# A helical minibinder and its tail on a YkgJ family protein

The starting design is a 63-residue minibinder with two helices and a C-terminal tail, resting its second helix and tail against a YkgJ family cysteine cluster protein from a Candidatus Bathyarchaeota archaeon. All structures and outcomes here come from computation, not experiment.

Target: MRCSNCGKCCENTEMELSSEDVERLMAVGYSTKEFVIVRGGVPRLRNVDGWCYFYSRADKKCRVYEKRPLGCRVYPVVYVEGEGFAIDELCPMGYTVSEKELKRKMQTLKKLLEKIDKEREMRLSEKQE

Starting binder: NSDSEYREFRELLKQFRKDFKEMIKENGGDLSKKEKWEIKREMYEEMRKLFPDFRDKLRFRPQ

Here is the predicted structure of the unmutated complex.
Amino acid sequence: MRCSNCGKCCENTEMELSSEDVERLMAVGYSTKEFVIVRGGVPRLRNVDGWCYFYSRADKKCRVYEKRPLGCRVYPVVYVEGEGFAIDELCPMGYTVSEKELKRKMQTLKKLLEKIDKEREMRLSEKQE
Amino acid sequence: NSDSEYREFRELLKQFRKDFKEMIKENGGDLSKKEKWEIKREMYEEMRKLFPDFRDKLRFRPQ
């Protein structure tokens, strides 16, 4: 898929993060206070003024593109509750996703969501204590 | 109430899918893959403006 660097996926995004995603970005040097907001037991990307913390509007680029969360890496392939996997219509370049790329990203996204769900269940169980 | 709004959202999604298919069937014979995608995006953007609170359902949801 060709990315046009439009930034639409980074506007008001609350991309869900696995523990591996969080650890990778911390290893780059960021504090979770800067880039994480937790909602419903799931860590998500924090927004500043309606944009992902990592998105530079001045440069029209993600500041951590090479280390970005796995969900951002498989984007525009997303999971829609009640409908399943889809290509996000917010992405103007979504038509460039081949069937081979779609299948690969669906498999990656499925594994990611299973990991996030498991981590969420563990956090919610600890909270009841 | 949010259950009522969610039902409206679901009905509009179903109508969006139907309207897009019908439009492409009637007018899509000469349209490129990119042109079909842009039409779908425009229809989706209009639908999304009606239900901003449900945008998260079109992203990463745990099973």

On the binder's second helix, W37 lies against target I87, D88, E89, G94 and Y95, while K40, R41 and Y44 gather around target E89. In the tail, F60 meets a largely hydrophobic patch that includes target M15, V78, L109 and L113. Each design is made from, and compared with, the best so far, called the reference.

## Design 1: K33M, K57H

K33 hydrogen bonds to the backbone of target Y95, while K57 has no lasting partner. The design performs on a par with the reference in silico and is set aside. H57 gains a backbone hydrogen bond with target E81, but M33 nearly loses target Y95, so gain and loss may cancel.

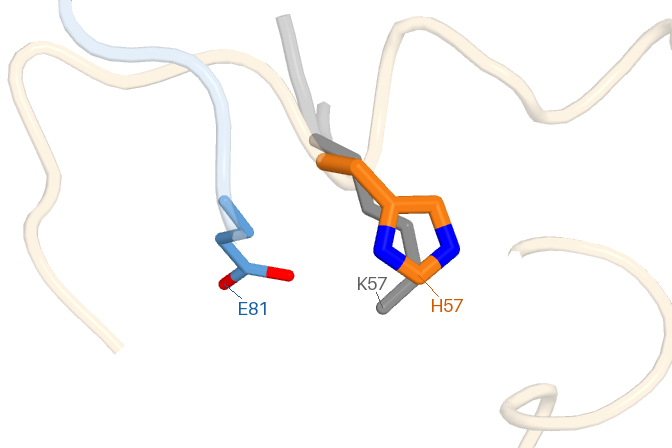
K57H beside target E81, with the old side chain gray, the new one orange and target residues blue. Here and below, any dashes link polar atoms that lie close in one sampled model; only those that persist from model to model count as bonds in the text.

## Design 2: K34W, R41Y

K34 leans on target Y95, and R41 hydrogen bonds to the backbone of target E89 and L90. This pair underperforms heavily in silico, with no reliable placement of the binder. Tyrosine cannot reproduce arginine's array of hydrogen bond donors, though the bulky tryptophan could also be responsible.

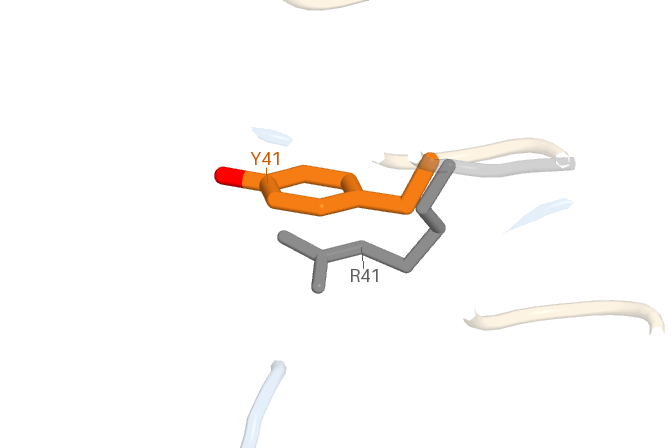
R41Y, with the old binder overlaid on the new pose and no target residue near enough to draw.

## Design 3: E45M, R59V

E45 has no persistent contact, and R59 brushes several target residues, including V78 to V80. The computed result is a tie, so the reference stays. The binder shifts, M45 reaches target L90 and V59 only grazes the surface, suggesting that this arginine contributes little in the starting pose.

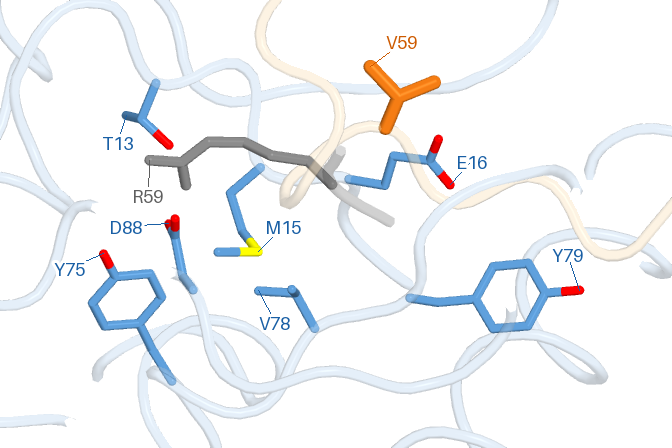
R59V with target residues including E16, V78 and Y79.

## Design 4: E38A, K40S, F60L

E38 skims target P92, K40 forms a salt bridge with target E89, and F60 occupies the hydrophobic patch. Performance in silico is essentially unchanged. In a shifted pose, S40 hydrogen bonds to target E89 and L60 hardly reaches target L113. A new hydrogen bond from Y6 to the backbone of target E81 may compensate.

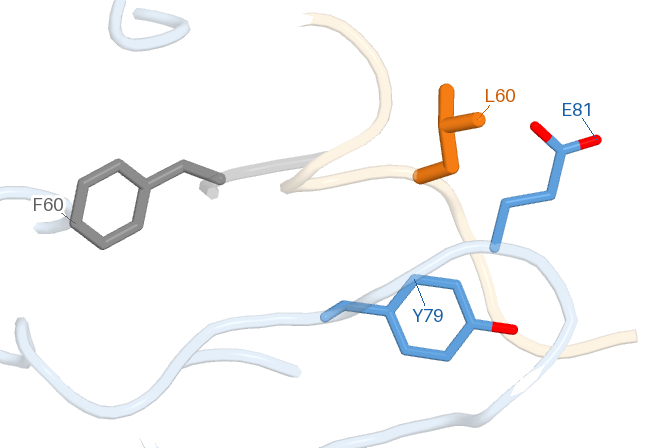
F60L with target Y79 and E81, the old binder overlaid on the new pose.

## Design 5: R48D, R55N, K57V

R48 lightly touches target L90, R55 grazes target E11 and N12, and K57 has no regular partner. The design underperforms in silico, and its pose is uncertain. Such faint contacts explain little, but losing three positive charges and adding a negative one may suit this acidic site poorly.

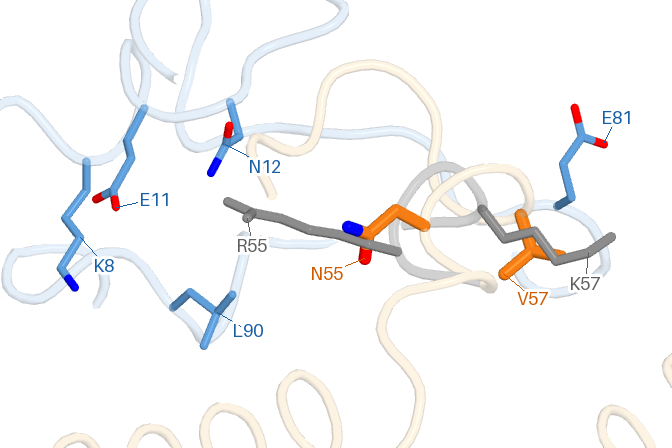
K57V and R55N with target K8, E11, N12, E81 and L90.

## Design 6: L13F, Y44F, R59K

L13 has no lasting contact, Y44 rests on target E89, and R59 skims the surface. In silico, the design is level with the reference. The pose moves, and R61 gains a salt bridge with target E16. F44 still meets target E89, so the ring probably matters more than the hydroxyl.

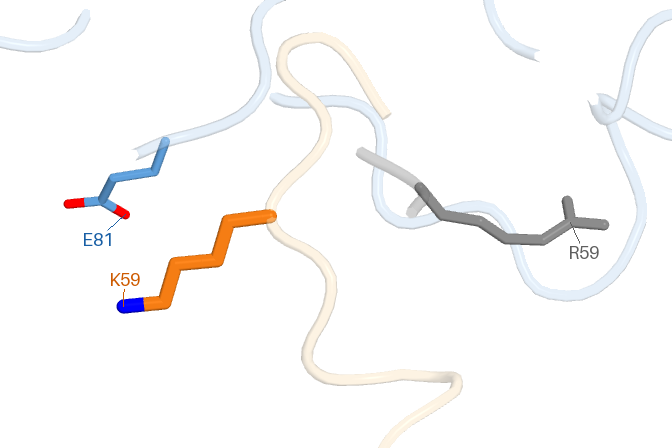
R59K with target E81, the old binder overlaid on the new pose.

## Design 7: R48K, K57F, L58V

R48 grazes target L90, K57 has no steady partner, and L58 brushes the target's V78 to V80 strand. The design outperforms the reference in silico and replaces it.

The binder resettles, with V58 against target V78 and V80, and F57 against target E81, to which it hydrogen bonds backbone to backbone. F9 reaches target V80 and R59 forms a salt bridge with target E16, while K48 makes no lasting contact. Valine favors extended backbones and may help align the tail along the strand, although no mutation is isolated.

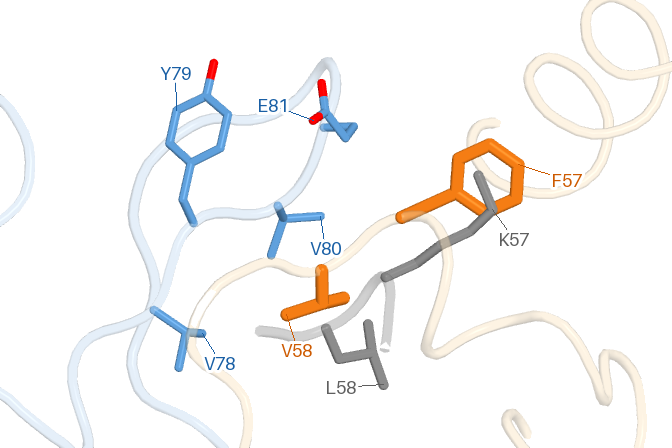
L58V and K57F with target V78, Y79, V80 and E81.

## Design 8: Y6F, L50S, R61Q

Y6 lies against target E81 and G82, L50 has no regular contact, and R61 now forms a salt bridge with target D88. The trio outperforms by a wide margin in silico and becomes the reference.

F6 keeps the same partners, and Q61 hydrogen bonds to target D88 while resting on target L90. Y44 and E45 also close onto that leucine. Better burial of it may explain the gain, but the credit belongs to the set.

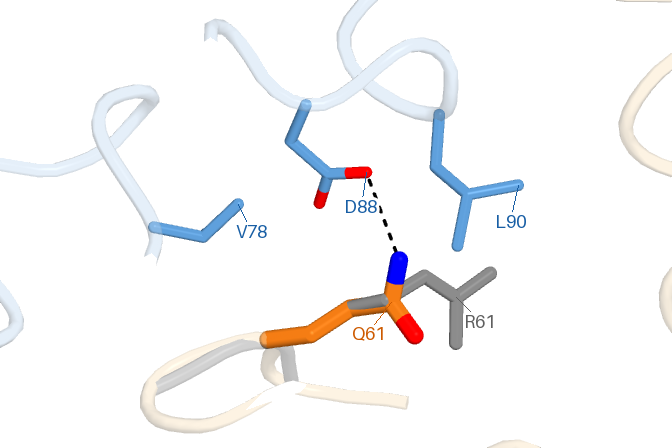
R61Q with target V78, D88 and L90.

## Design 9: R17K, V58L, F60Y

R17 pairs with target E83, V58 contacts target V78, and F60 sits among target M15, E16, L109, L112, L113 and I116. Together these mutations underperform in silico. K17 keeps the salt bridge and Y60 the same neighbors, while L58 moves to target V80. A hydroxyl in a greasy patch, or a poorer fit along the strand, could be the cost.

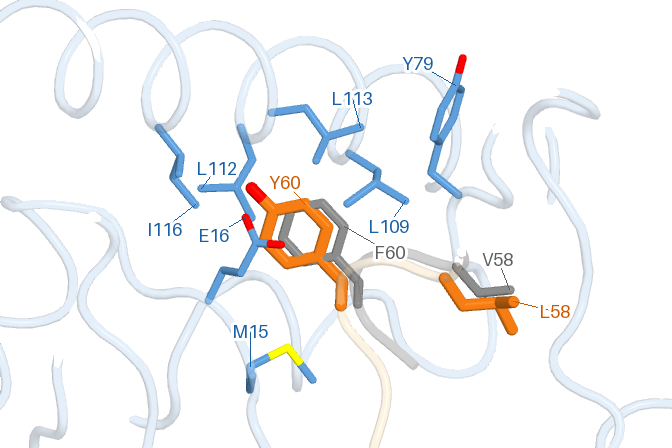
F60Y and V58L with target residues including M15, Y79, L109 and L113.

## Design 10: R41V, R59G, F60I

R41 contacts target P92, and F60 fills the hydrophobic patch. R59 forms salt bridges with target E16 and D117 and a backbone hydrogen bond with target Y79. The design underperforms severely in silico and finds no dependable pose. Helix and tail probably lose support together, with glycine adding flexibility.

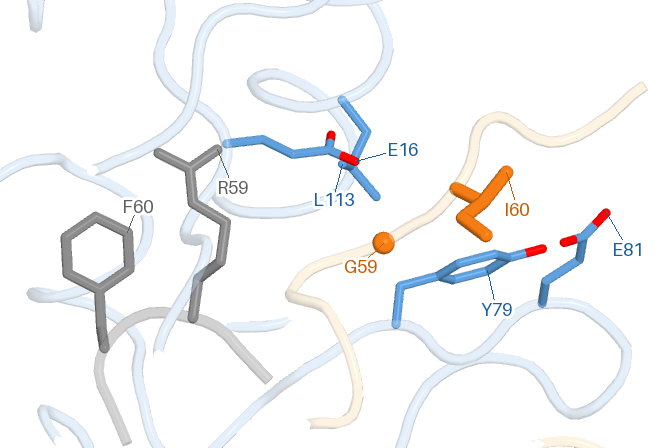
F60I and R59G with target E16, Y79, E81 and L113, the old binder overlaid on the new pose.

## Design 11: F9I, R10Y, F60M

F9 rests on target V80, R10 pairs with target E83, and F60 lies in its patch. In silico, this combination greatly underperforms. M60 retains most of the patch, but I9 and Y10 only skim the target, and Y44 and E45 leave target L90. A looser first helix may unsettle the second.

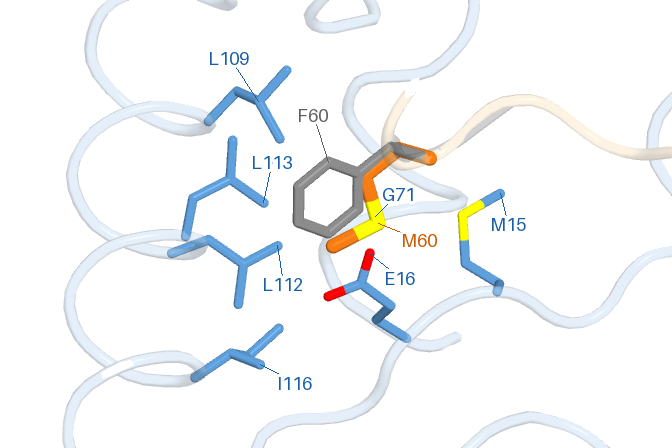
F60M with target residues including M15, L109, L112 and L113.

## Design 12: Y44F, R55K

Y44 touches target E89 and L90, while R55 bonds to the backbone of target N12 and pairs with target E14. The design roughly matches the reference in silico and is not kept. F44 preserves both contacts and K55 the salt bridge, suggesting that a ring and a positive charge suffice.

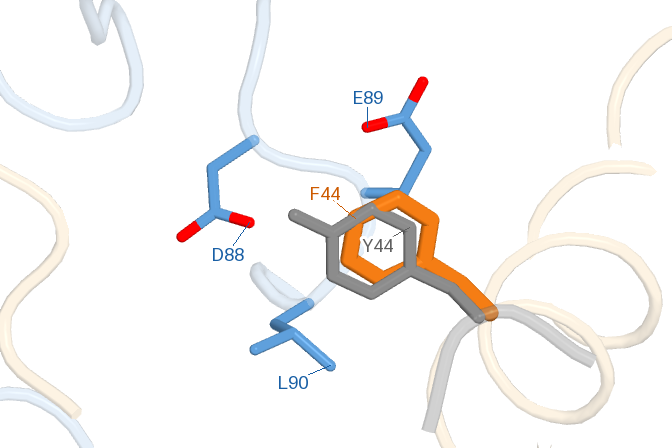
Y44F with target D88, E89 and L90.

## Design 13: R59H, Q63N

R59 bridges target E16 and D117, and Q63 hydrogen bonds to the backbone of target K8. The computed outcome is about even, leaving the reference in place. H59 keeps the backbone bond to target Y79 and hydrogen bonds to target E16 and E81, while N63 still reaches target K8. These polar contacts apparently stand in for the salt bridges.

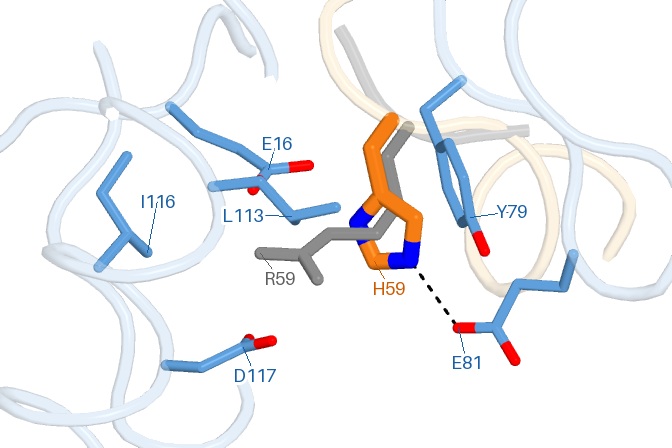
R59H with target residues including E16, Y79, E81 and D117.

## Design 14: F9I, R17H

F9 contacts target V80, and R17 forms a salt bridge with target E83. The pair underperforms sharply in silico. H17 still hydrogen bonds to that glutamate, but I9 loses target V80, and Y44 and E45 lose target L90. The parallel with design 11 points to F9I, although it is never tested alone.

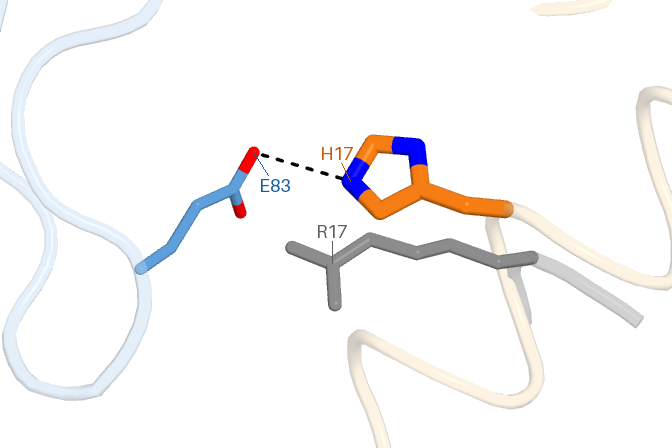
R17H beside target E83.

## Design 15: F16K, F57Y, Q61I

F16 just grazes target E89, F57 lies on target E81, and Q61 hydrogen bonds to target D88. The result underperforms by a large margin in silico. Y57 keeps its contacts, I61 loses the hydrogen bond, and Y44 and E45 again leave target L90. K16 has no lasting target contact and might disturb the binder's own core.

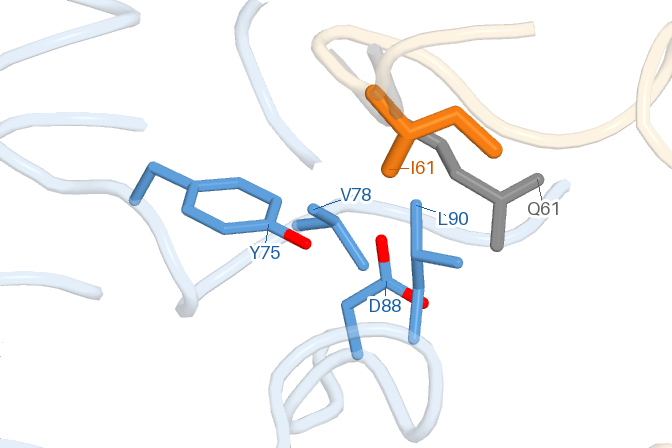
Q61I with target Y75, V78, D88 and L90.

## Design 16: F16M, K34R, F57Y

F16 brushes target E89, K34 rests on target Y95, and F57 meets target E81. In silico, the design strongly underperforms. R34 and Y57 keep their partners, yet Y44, E45 and Q61 all lose target L90. Contacts at the mutated sites do not explain this. Replacing F16 and introducing Y57, both shared with design 15, are the likeliest causes.

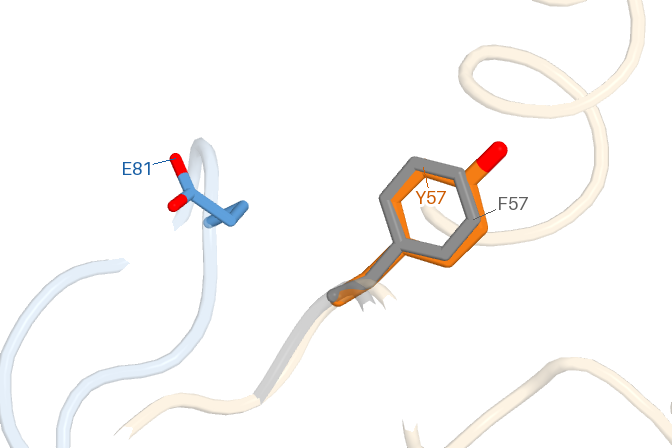
F57Y beside target E81.

## Design 17: G29E, E45I

G29, in the loop between the helices, has no regular target contact, and E45 lies against target L90. This design outperforms in silico and becomes the reference. E29 gains no steady partner, and I45 only grazes target L90, which R41 now contacts. The interface hardly explains the gain, which may come from within the binder.

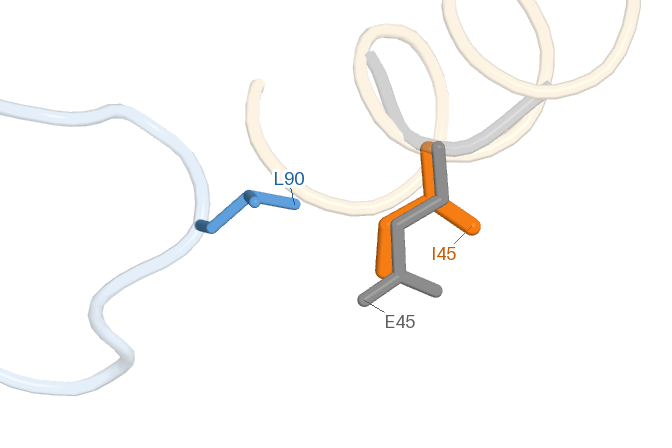
E45I beside target L90.

## Design 18: R17M, F60I

R17 pairs with target E83, and F60 spans the hydrophobic patch. The mutant underperforms the new reference in silico. M17 gives up the salt bridge, and I60 touches target G71 but loses target L112 and I116. Either the missing charge or the shorter hydrophobic reach could account for the decline.

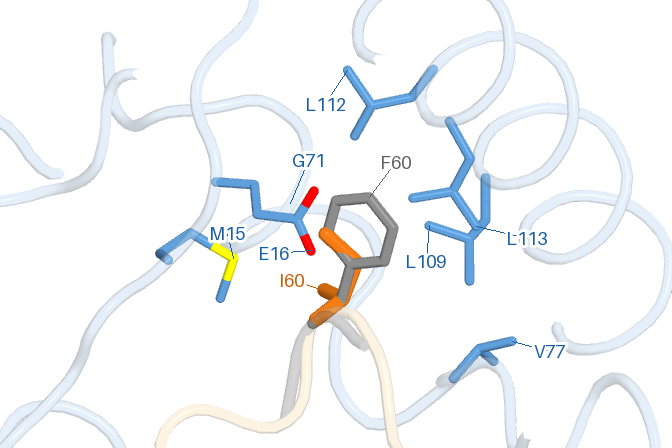
F60I with target residues including M15, G71, L109 and L113.

## Design 19: W37S, R59L, F60M

W37 covers parts of the target's I87 to Y95 segment and hydrogen bonds to the backbone of target C91. R59 bridges target E16 and D117, with F60 in the neighboring patch. The design underperforms drastically in silico, and no trustworthy pose emerges. Serine cannot replace the indole's broad surface, a plausible cause, though the tail mutations may contribute.

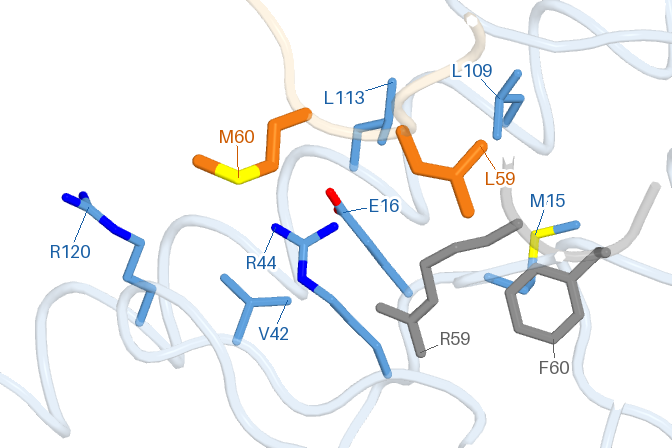
F60M and R59L with target residues including M15, E16, L109 and L113, the old binder overlaid on the new pose.

## The final design: Y6F, G29E, E45I, R48K, L50S, K57F, L58V, R61Q

The best overall is design 17, which also carries the mutations of designs 7 and 8. It far outperforms the start in silico, and its interface is predicted with confidence.

Final binder: NSDSEFREFRELLKQFRKDFKEMIKENGEDLSKKEKWEIKREMYIEMKKSFPDFRDFVRFQPQ

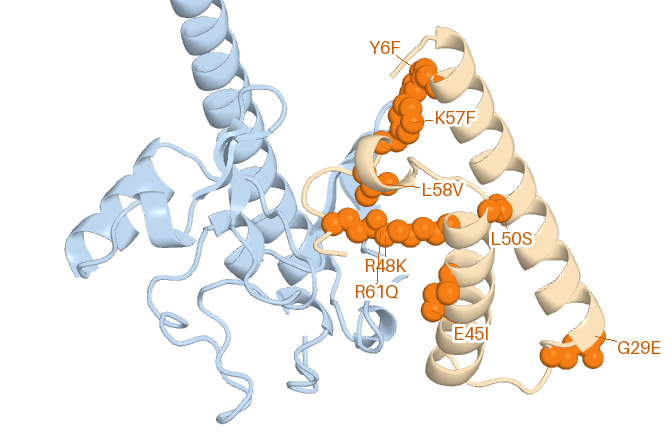
The final complex, with the target pale blue, the binder pale orange and side chains that differ from the start as orange spheres.

## What this target wants from a binder

The predictions favor a tail lying along target V78 to E81, with backbone hydrogen bonds from binder positions 57 and 59 and a compact valine between them. Position 59 suits arginine or histidine facing target E16, and Q61 supplies a hydrogen bond to target D88. Phenylalanine is favored at position 60, against target M15, L109, L112, L113 and I116. Once the tail lies along the strand, every design replacing it underperforms, though always with other mutations present.

On the binder's second helix, the models favor the broad ring of W37, the hydrogen bond donors of R41 and an aromatic residue at 44, all around target E89 and L90. On the first, they favor F9 against target V80 and a positive charge at 17 facing target E83.

The predictions disfavor combinations that shrink binder F9 or W37, replace F16 or R41, put tyrosine at 57 or 60, or strip several positive charges near this acidic surface.